# Fitting a nanobody to a Bacillales stress protein

A phenylalanine sits on one of the target's helices, among leucines and other aromatic rings, with charged side chains around the edge of the patch. The target is a metalloregulation DNA-binding stress protein from Bacillales, possibly just one domain of it, and the binder is a 112-residue nanobody. Every structure and binding effect described here comes from computational prediction, and none has been measured.

Target sequence: MNLENVLNQQIADFNVLYTKLHRFHWYVKGPQFFTLHEKFEEFYNETADYIDEYAERLLAIGGSPIATMKQFLQAATLSEDGNEQTSKRVKKW

Starting binder: EVQLVESGGGLVQAGGSLRLSCVASGITFSPIGLAWYRQPPGNERDWVATIFIRTTDQADSVKGRFTVSRDNAKNTLYLQMNSLEPEDTATYYCWDINHEIWGQGTLVTVSS

Predicted starting complex, target first:
């Protein structure tokens, strides 16, 4: 896999992760709710910065960042619904 | 498939130390978000610590005593637990935020 494809796969996976972190932010429950609610927000904000970093790096080497939701889902290795081992999407944390 | 296997649990006296390991396998994307949770007997899982991209954080109850780290070359997440207290007795789980996968857990028992 060449560098452009590697960077675009990372961009795709970060976009999927960004969406997953919003889901965690909205649905987290339990006694640590306020702490974890804040942490997941911090995480998706940091993820957004990373997406931009990777896209700008790809442009700097003459590549073309993918930039549509369809492209992200096609290139991503992450599942958007977390079914790799999961039993339920919403968990108390 | 991605799998997480915890190890390093055991029986330890109060004031003692343990280092837990969580080894990830089944590589499709390097994990960038990993967490430790613990489930005390008869209770719900509590968040303990997270390493996300470049930052680490710990729950207030373990700050100053527990340190999370990772070795990316070994696909391993660590939890260094110092100054252990009986209240730290729990099954400790690692969680891969990216893949939403849990390990099977490792039991830590802290005797007084």
């Amino acid at each position: 896999m060449n560098l452009e494809n590697v960077l675009n796969q990372q961009i795709a996976d970060f976009n999927v992760l960004y969406t997953k972190l919003h889901r965690f932010h909205w649905y987290v429950k339990g006694p640590q709710f306020f702490t974890l609610h804040e942490k997941f927000e911090e995480f998706y904000n940091e993820t957004a910065d990373y997406i931009d970093e990777y896209a700008e790096r790809l442009l700097a080497i003459g590549g073309s960042p993918i930039a549509t939701m369809k492209q992200f889902l096609q290139a991503a290795t992450l599942s958007e619904d977390g079914n790799e081992q999961t039993s339920k999407r919403v968990k108390k944390w | 498939e991605v799998q997480l296997v915890e190890s390093g649990g055991g029986l330890v006296q109060a004031g003692g130390s343990l280092r837990l390991s969580c080894v990830a396998s089944g590589i499709t994307f390097s994990p960038i978000g990993l967490a430790w949770y613990r489930q005390p007997p008869g209770n719900e899982r509590d968040w303990v610590a997270t390493i996300f991209i470049r930052t680490t954080d710990q729950a207030d109850s373990v700050k100053g005593r527990f340190t999370v780290s990772r070795d990316n070359a070994k696909n391993t997440l660590y939890l260094q637990m110092n100054s252990l207290e009986p209240e730290d007795t729990a099954t400790y789980y690692c969680w891969d935020i990216n893949h939403e996968i849990w390990g099977q857990g490792t039991l830590v028992t802290v005797s007084s």

Numbering runs sequentially along each chain, without an antibody numbering scheme. That phenylalanine is the target's F43, and the binder's CDR2 loop lies against it. CDR1 touches the target's F14 and L17, CDR3 covers its K20, F24 and L78, and framework residues meet its Q32, T35, L36 and W93.

Each step makes substitutions in the template, meaning the best binder so far, and is judged against it.

## 1. Position 52

The variant with F to E at position 52, in CDR2, looks in prediction like a far worse binder than the template. The binder's F52 rests against the target's L17, L21, F43 and E46. With glutamate there, no reliable pose emerges, so the new contacts are unknown. A carboxylate would probably be costly among nonpolar side chains and beside another acid.

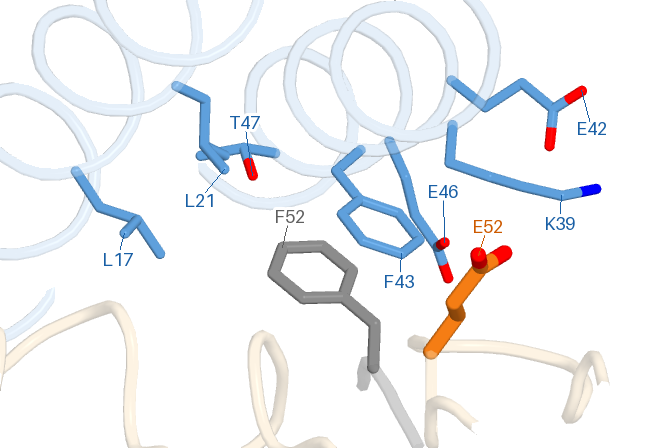
F to E at position 52, laid onto the template's pose near the target's L17, L21, F43 and E46, with the old side chain gray, the new one orange and target residues blue. These views use one predicted model apiece and draw its polar contacts as dashes; some don't hold up in repeat predictions, and the text doesn't count them.

## 2. Position 52

In silico, affinity declines with F to H at position 52. Histidine still touches the target's F43 and E46 but lets go of L17 and L21. Meanwhile the binder's W95 trades the target's F40 for W93. A smaller, more polar ring seems a poor partner for the leucines.

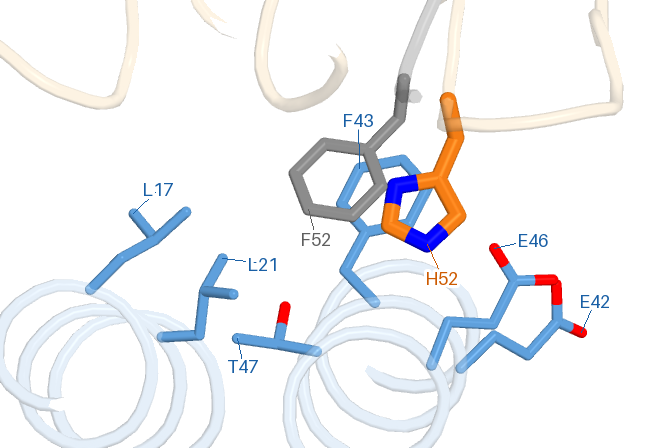
F to H at position 52, with the target's L17, L21, F43 and E46.

## 3. Position 101

I to M at position 101, in CDR3, brings no real change in predicted affinity. Isoleucine has no consistent partner, whereas methionine reaches the target's Q85, and the binder's W95 picks up the target's W93. Touching a polar residue at the margin apparently adds little, so the template keeps isoleucine.

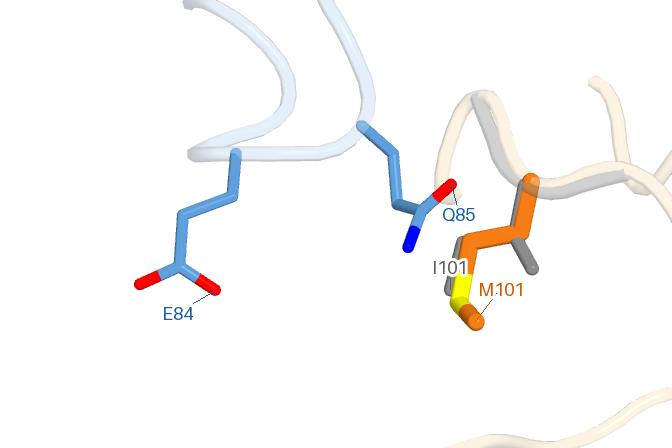
I to M at position 101, with the target's E84 and Q85.

## 4. Position 97

If I to K at position 97 is applied, binding is expected to drop sharply. This CDR3 isoleucine leans on the target's F24, and the lysine variant finds no dependable pose. The likely problem is placing a charge against an aromatic surface, close to the target's own K20.

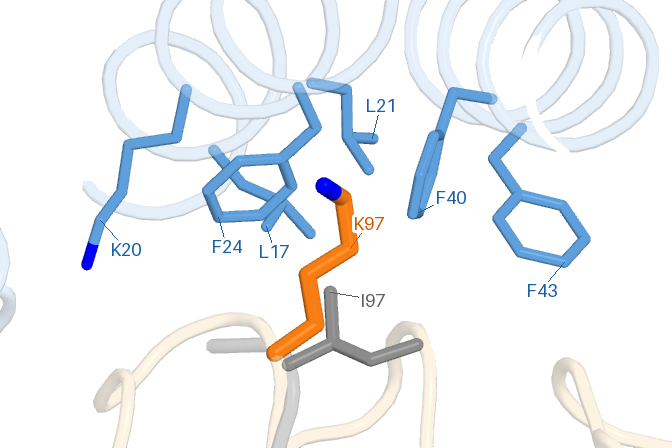
I to K at position 97, laid onto the template's pose near the target's K20, L21, F24 and F43.

## 5. Positions 52 and 54

F to L at position 52, together with R to K at position 54, is predicted to be unfavorable. Leucine is nonpolar, yet like histidine it keeps the target's F43 and E46 while losing L17 and L21, which suggests that shape matters too. Lysine only grazes the target's Y50, to which arginine makes a hydrogen bond. The binder also shifts on the surface, and the blame cannot be divided between these CDR2 substitutions.

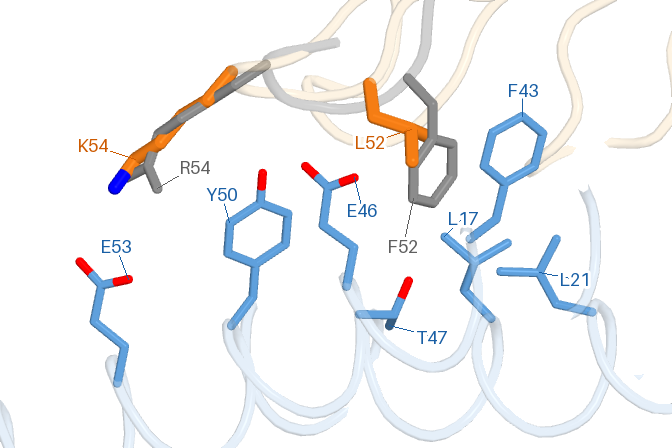
F to L at position 52 and R to K at position 54, with the target's L17, L21, F43, E46 and Y50.

## 6. Position 98

Predicted affinity after N to L at position 98, in CDR3, stands above the template's. Asparagine touches the target's L78 and makes a backbone hydrogen bond to its K20. Leucine keeps these and adds the target's L17.

A nonpolar side chain of modest size plausibly fits well between the target's leucines, and a backbone bond has no need of asparagine's amide. The gain comes despite losses elsewhere, including the contact between the binder's I32 and the target's L17. This variant becomes the template.

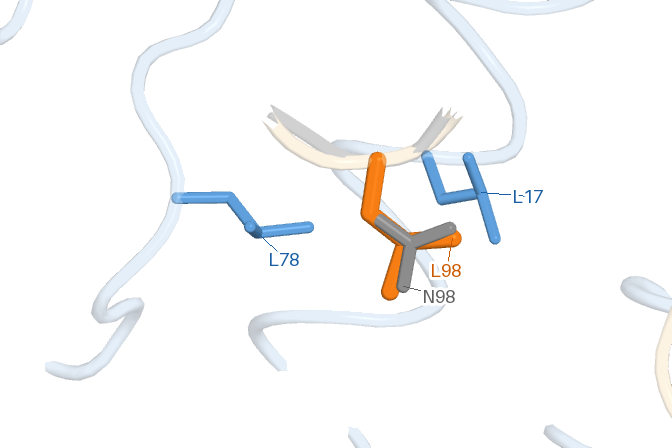
N to L at position 98, with the target's L17 and L78.

## 7. Positions 55 and 98

With T to S at position 55 and L to Y at position 98, the modelled binder looks much worse than the template. In CDR2, position 55 only brushes the target's E46 either way. Tyrosine retains the target's L17 and L78 and hydrogen-bonds to D13, but the backbone bond to K20 disappears. The binder's E100 also loses its hold on the target's G82. The bulky ring may be displacing CDR3, although it is not tested alone.

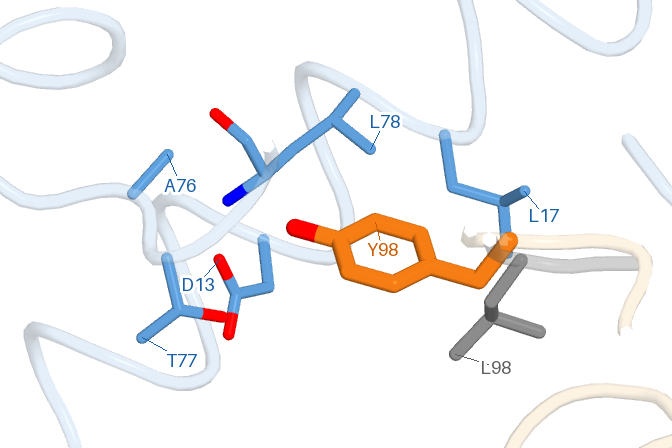
L to Y at position 98, with the target's D13, L17 and L78.

## 8. Positions 52 and 99

Computed affinity falls steeply with F to H at position 52 and H to R at position 99. H52 hydrogen-bonds to the target's E46 but again misses L17 and L21. In CDR3, R99 forms a salt bridge with the target's E80, replacing histidine's contact with L78. The pose moves, and the binder's E100 leaves the target's G82. The new polar bonds apparently fail to repay what is lost.

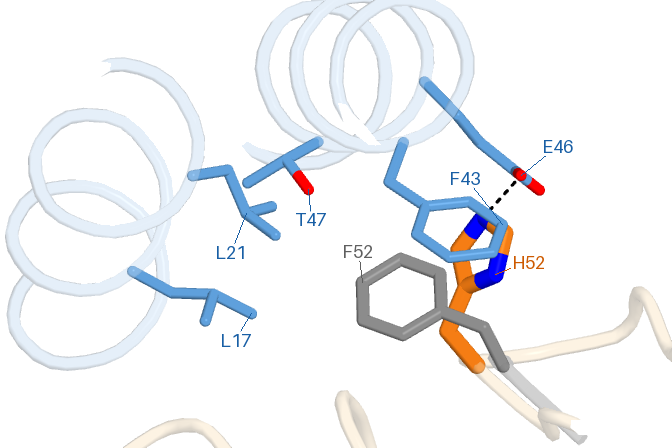
F to H at position 52, with the target's L17, L21, F43 and E46.

## 9. Positions 54 and 101

R to L at position 54, with I to L at position 101, gives a large predicted loss in affinity. Arginine both lies against the target's Y50 and hydrogen-bonds to it, while leucine hardly reaches it. L101 sits closer to the target's R89 than isoleucine does, but the binder's I97 slips off the target's F24. Losing the grip on Y50 is a plausible cause, though the pairing leaves that open.

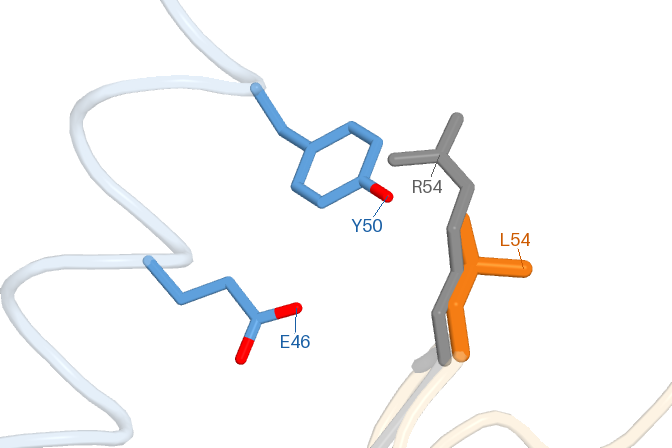
R to L at position 54, with the target's E46 and Y50.

## 10. Position 52

If F to H at position 52 is applied alone to the present template, binding is predicted to go far down. Histidine hydrogen-bonds to the target's T47 and the backbone of F43, yet once more abandons L17 and L21. The binder's E100 again loses the target's G82. This substitution is therefore enough for a drop as marked as that in step 8, which tells us little about R99.

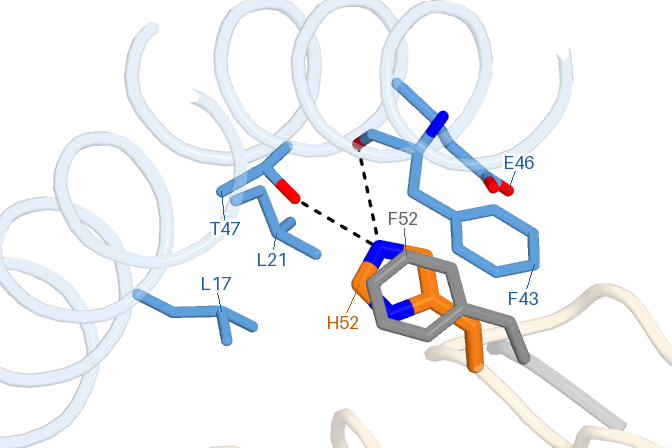
F to H at position 52, with the target's L17, L21, F43, E46 and T47.

## 11. Positions 52 and 99

F to Y at position 52, plus H to P at position 99, is computed to be strongly unfavorable. No trustworthy pose remains to compare with the template, where F52 meets the target's L17, L21 and F43, and H99 meets its L78. Tyrosine could push a hydroxyl into nonpolar surroundings, and proline could distort CDR3. Either or both may be responsible.

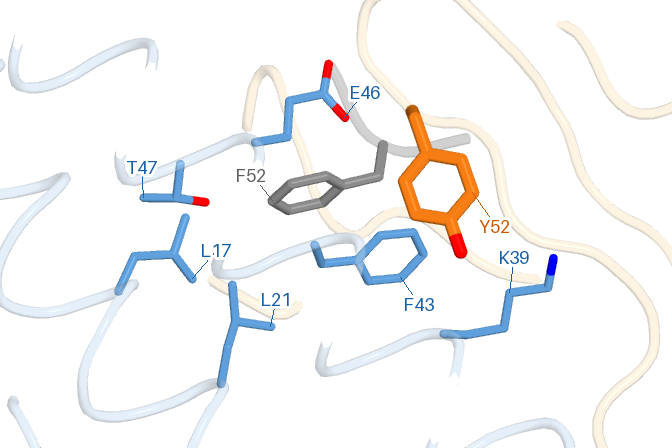
F to Y at position 52, laid onto the template's pose near the target's L17, L21 and F43.

## 12. Positions 29 and 100

After F to V at position 29 and E to S at position 100, predicted affinity sits below the template's. Position 29, in CDR1, only skims the target's Q10 before and after. The binder's E100 does much more: it forms salt bridges with the target's K20 and R23, lies against F24 and G82, and hydrogen-bonds to the G82 backbone. Serine manages only a hydrogen bond to K20. Removing the acid from this basic patch is the likelier cause.

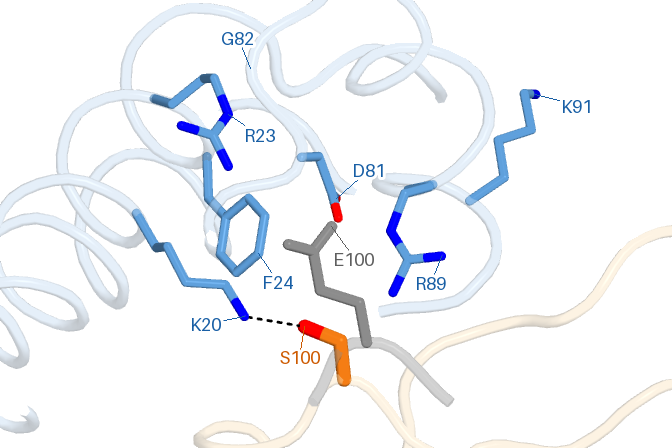
E to S at position 100, with the target's K20, R23, F24 and G82.

## 13. Positions 29 and 97

The variant with F to A at position 29 and I to F at position 97 looks, in prediction, neither better nor worse than the template. F97 extends isoleucine's contact with the target's F24 to L21 and F43. Alanine gives up the faint touch on the target's Q9 and Q10, and the binder's I32 loses the target's F14. A gain and a loss may cancel, or both may be negligible. The template stays.

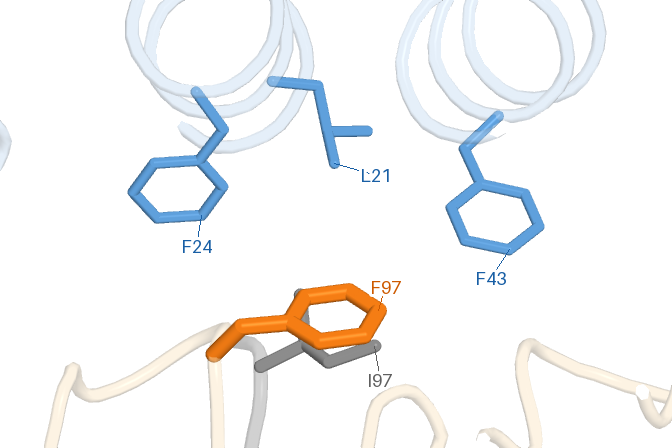
I to F at position 97, with the target's L21, F24 and F43.

## 14. Positions 52 and 97

In silico, F to L at position 52 with I to V at position 97 lowers affinity greatly. L52 again loses the target's L17 and L21, while the shorter V97 leaves the target's F24 for L17. The binder shifts, and its E100 comes away from the target's G82. Shrinking both side chains probably leaves the nonpolar patch underfilled.

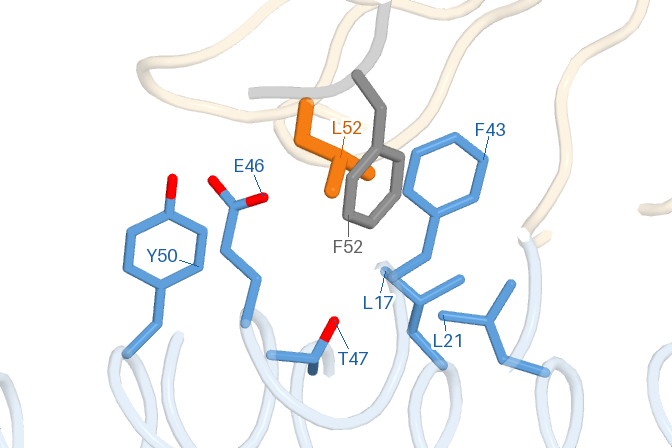
F to L at position 52, with the target's L17, L21, F43 and E46.

## 15. Positions 59 and 98

A to Q at position 59, with L to F at position 98, yields a loss in modelled affinity. In CDR2, glutamine makes fuller contact with the target's Q32 than alanine does. F98 keeps leucine's interactions and adds the target's D13, yet the binder's E100 loses its hydrogen bond to the target's G82. The contacts explain this poorly, though the echo of step 7 suggests that a ring at position 98 disturbs the loop.

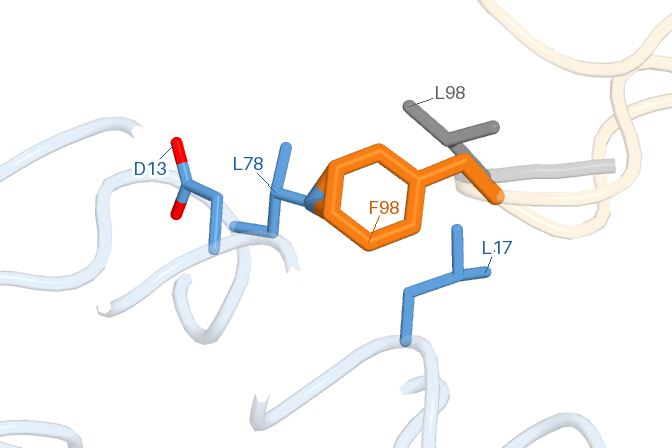
L to F at position 98, with the target's D13, L17 and L78.

## 16. Positions 54 and 95

If R to W at position 54 and W to I at position 95 are applied, expected binding plunges. In the template, R54 holds the target's Y50, and W95, in CDR3, spans the target's F24 and W93. The variant has no credible pose. Tryptophan may not mimic arginine's flexible reach, and isoleucine offers much less surface than an indole, but their effects cannot be separated.

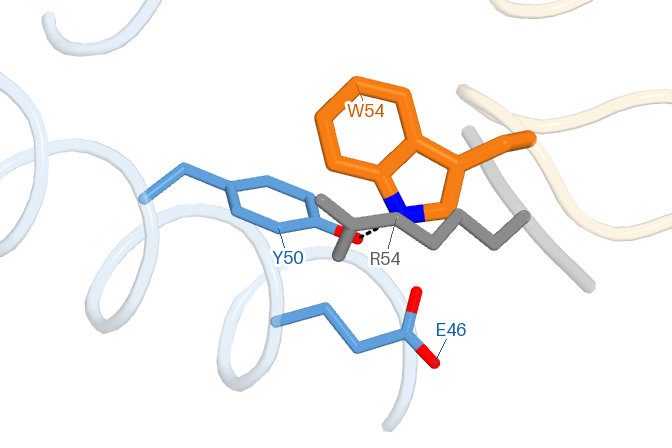
R to W at position 54, with the target's E46 and Y50.

## 17. Positions 57 and 97

D to S at position 57, together with I to M at position 97, is predicted to be favorable, and the variant becomes the template. In CDR2, D57 forms a salt bridge with the target's K39 but also sits near the like-charged E42. Serine still touches K39, giving up both the attraction and the repulsion. Methionine keeps the target's F24 and reaches L21 and F43. In the framework, the binder's E44 and D46 gain the target's P31, and D46 hydrogen-bonds to its Q32.

F97 reaches the same residues in step 13 without a net predicted gain. Methionine's flexibility, the relief of repulsion at position 57 or the retention of F29 could each account for the difference.

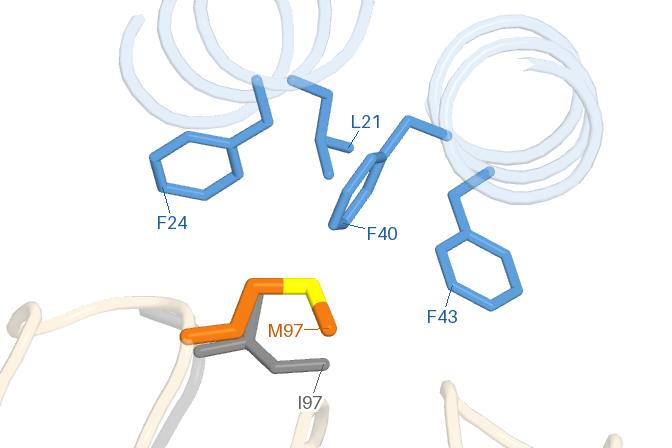
I to M at position 97, with the target's L21, F24, F40 and F43.

## The resulting binder

The best design overall comes from step 17 and carries N to L at position 98, D to S at position 57 and I to M at position 97. It is predicted to bind far better than the starting nanobody, and its interface is modelled with confidence.

Final binder: EVQLVESGGGLVQAGGSLRLSCVASGITFSPIGLAWYRQPPGNERDWVATIFIRTTSQADSVKGRFTVSRDNAKNTLYLQMNSLEPEDTATYYCWDMLHEIWGQGTLVTVSS

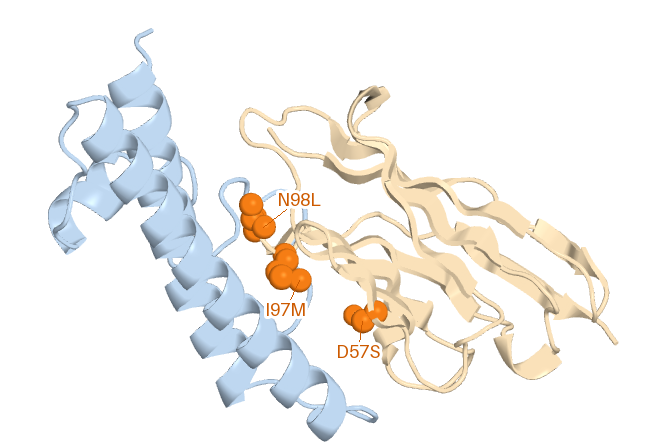
The whole final complex, with the target pale blue, the binder pale orange and the side chains that differ from the start as orange spheres.

## What this target wants

The predictions favor nonpolar side chains of the right shape over the target's L17, L21, F24, F43 and L78. That means phenylalanine at binder position 52, where every variant with a replacement fares worse, and leucine at position 98. Methionine at position 97 and serine at position 57 are favored as a pair. The binder's W95 spans the target's F24 and W93 and is worth retaining, though it is never tested alone.

Around that core, the predictions favor keeping the binder's E100 against the target's K20 and R23, and its R54 against the target's Y50, again on evidence from paired substitutions. The framework's W47 supports the interface at the target's Q32, T35 and L36.

They argue against glutamate at position 52 or lysine at position 97, against shrinking those side chains and, more tentatively, against an aromatic ring at position 98. Above all, they discourage giving up nonpolar contact in the core for extra hydrogen bonds.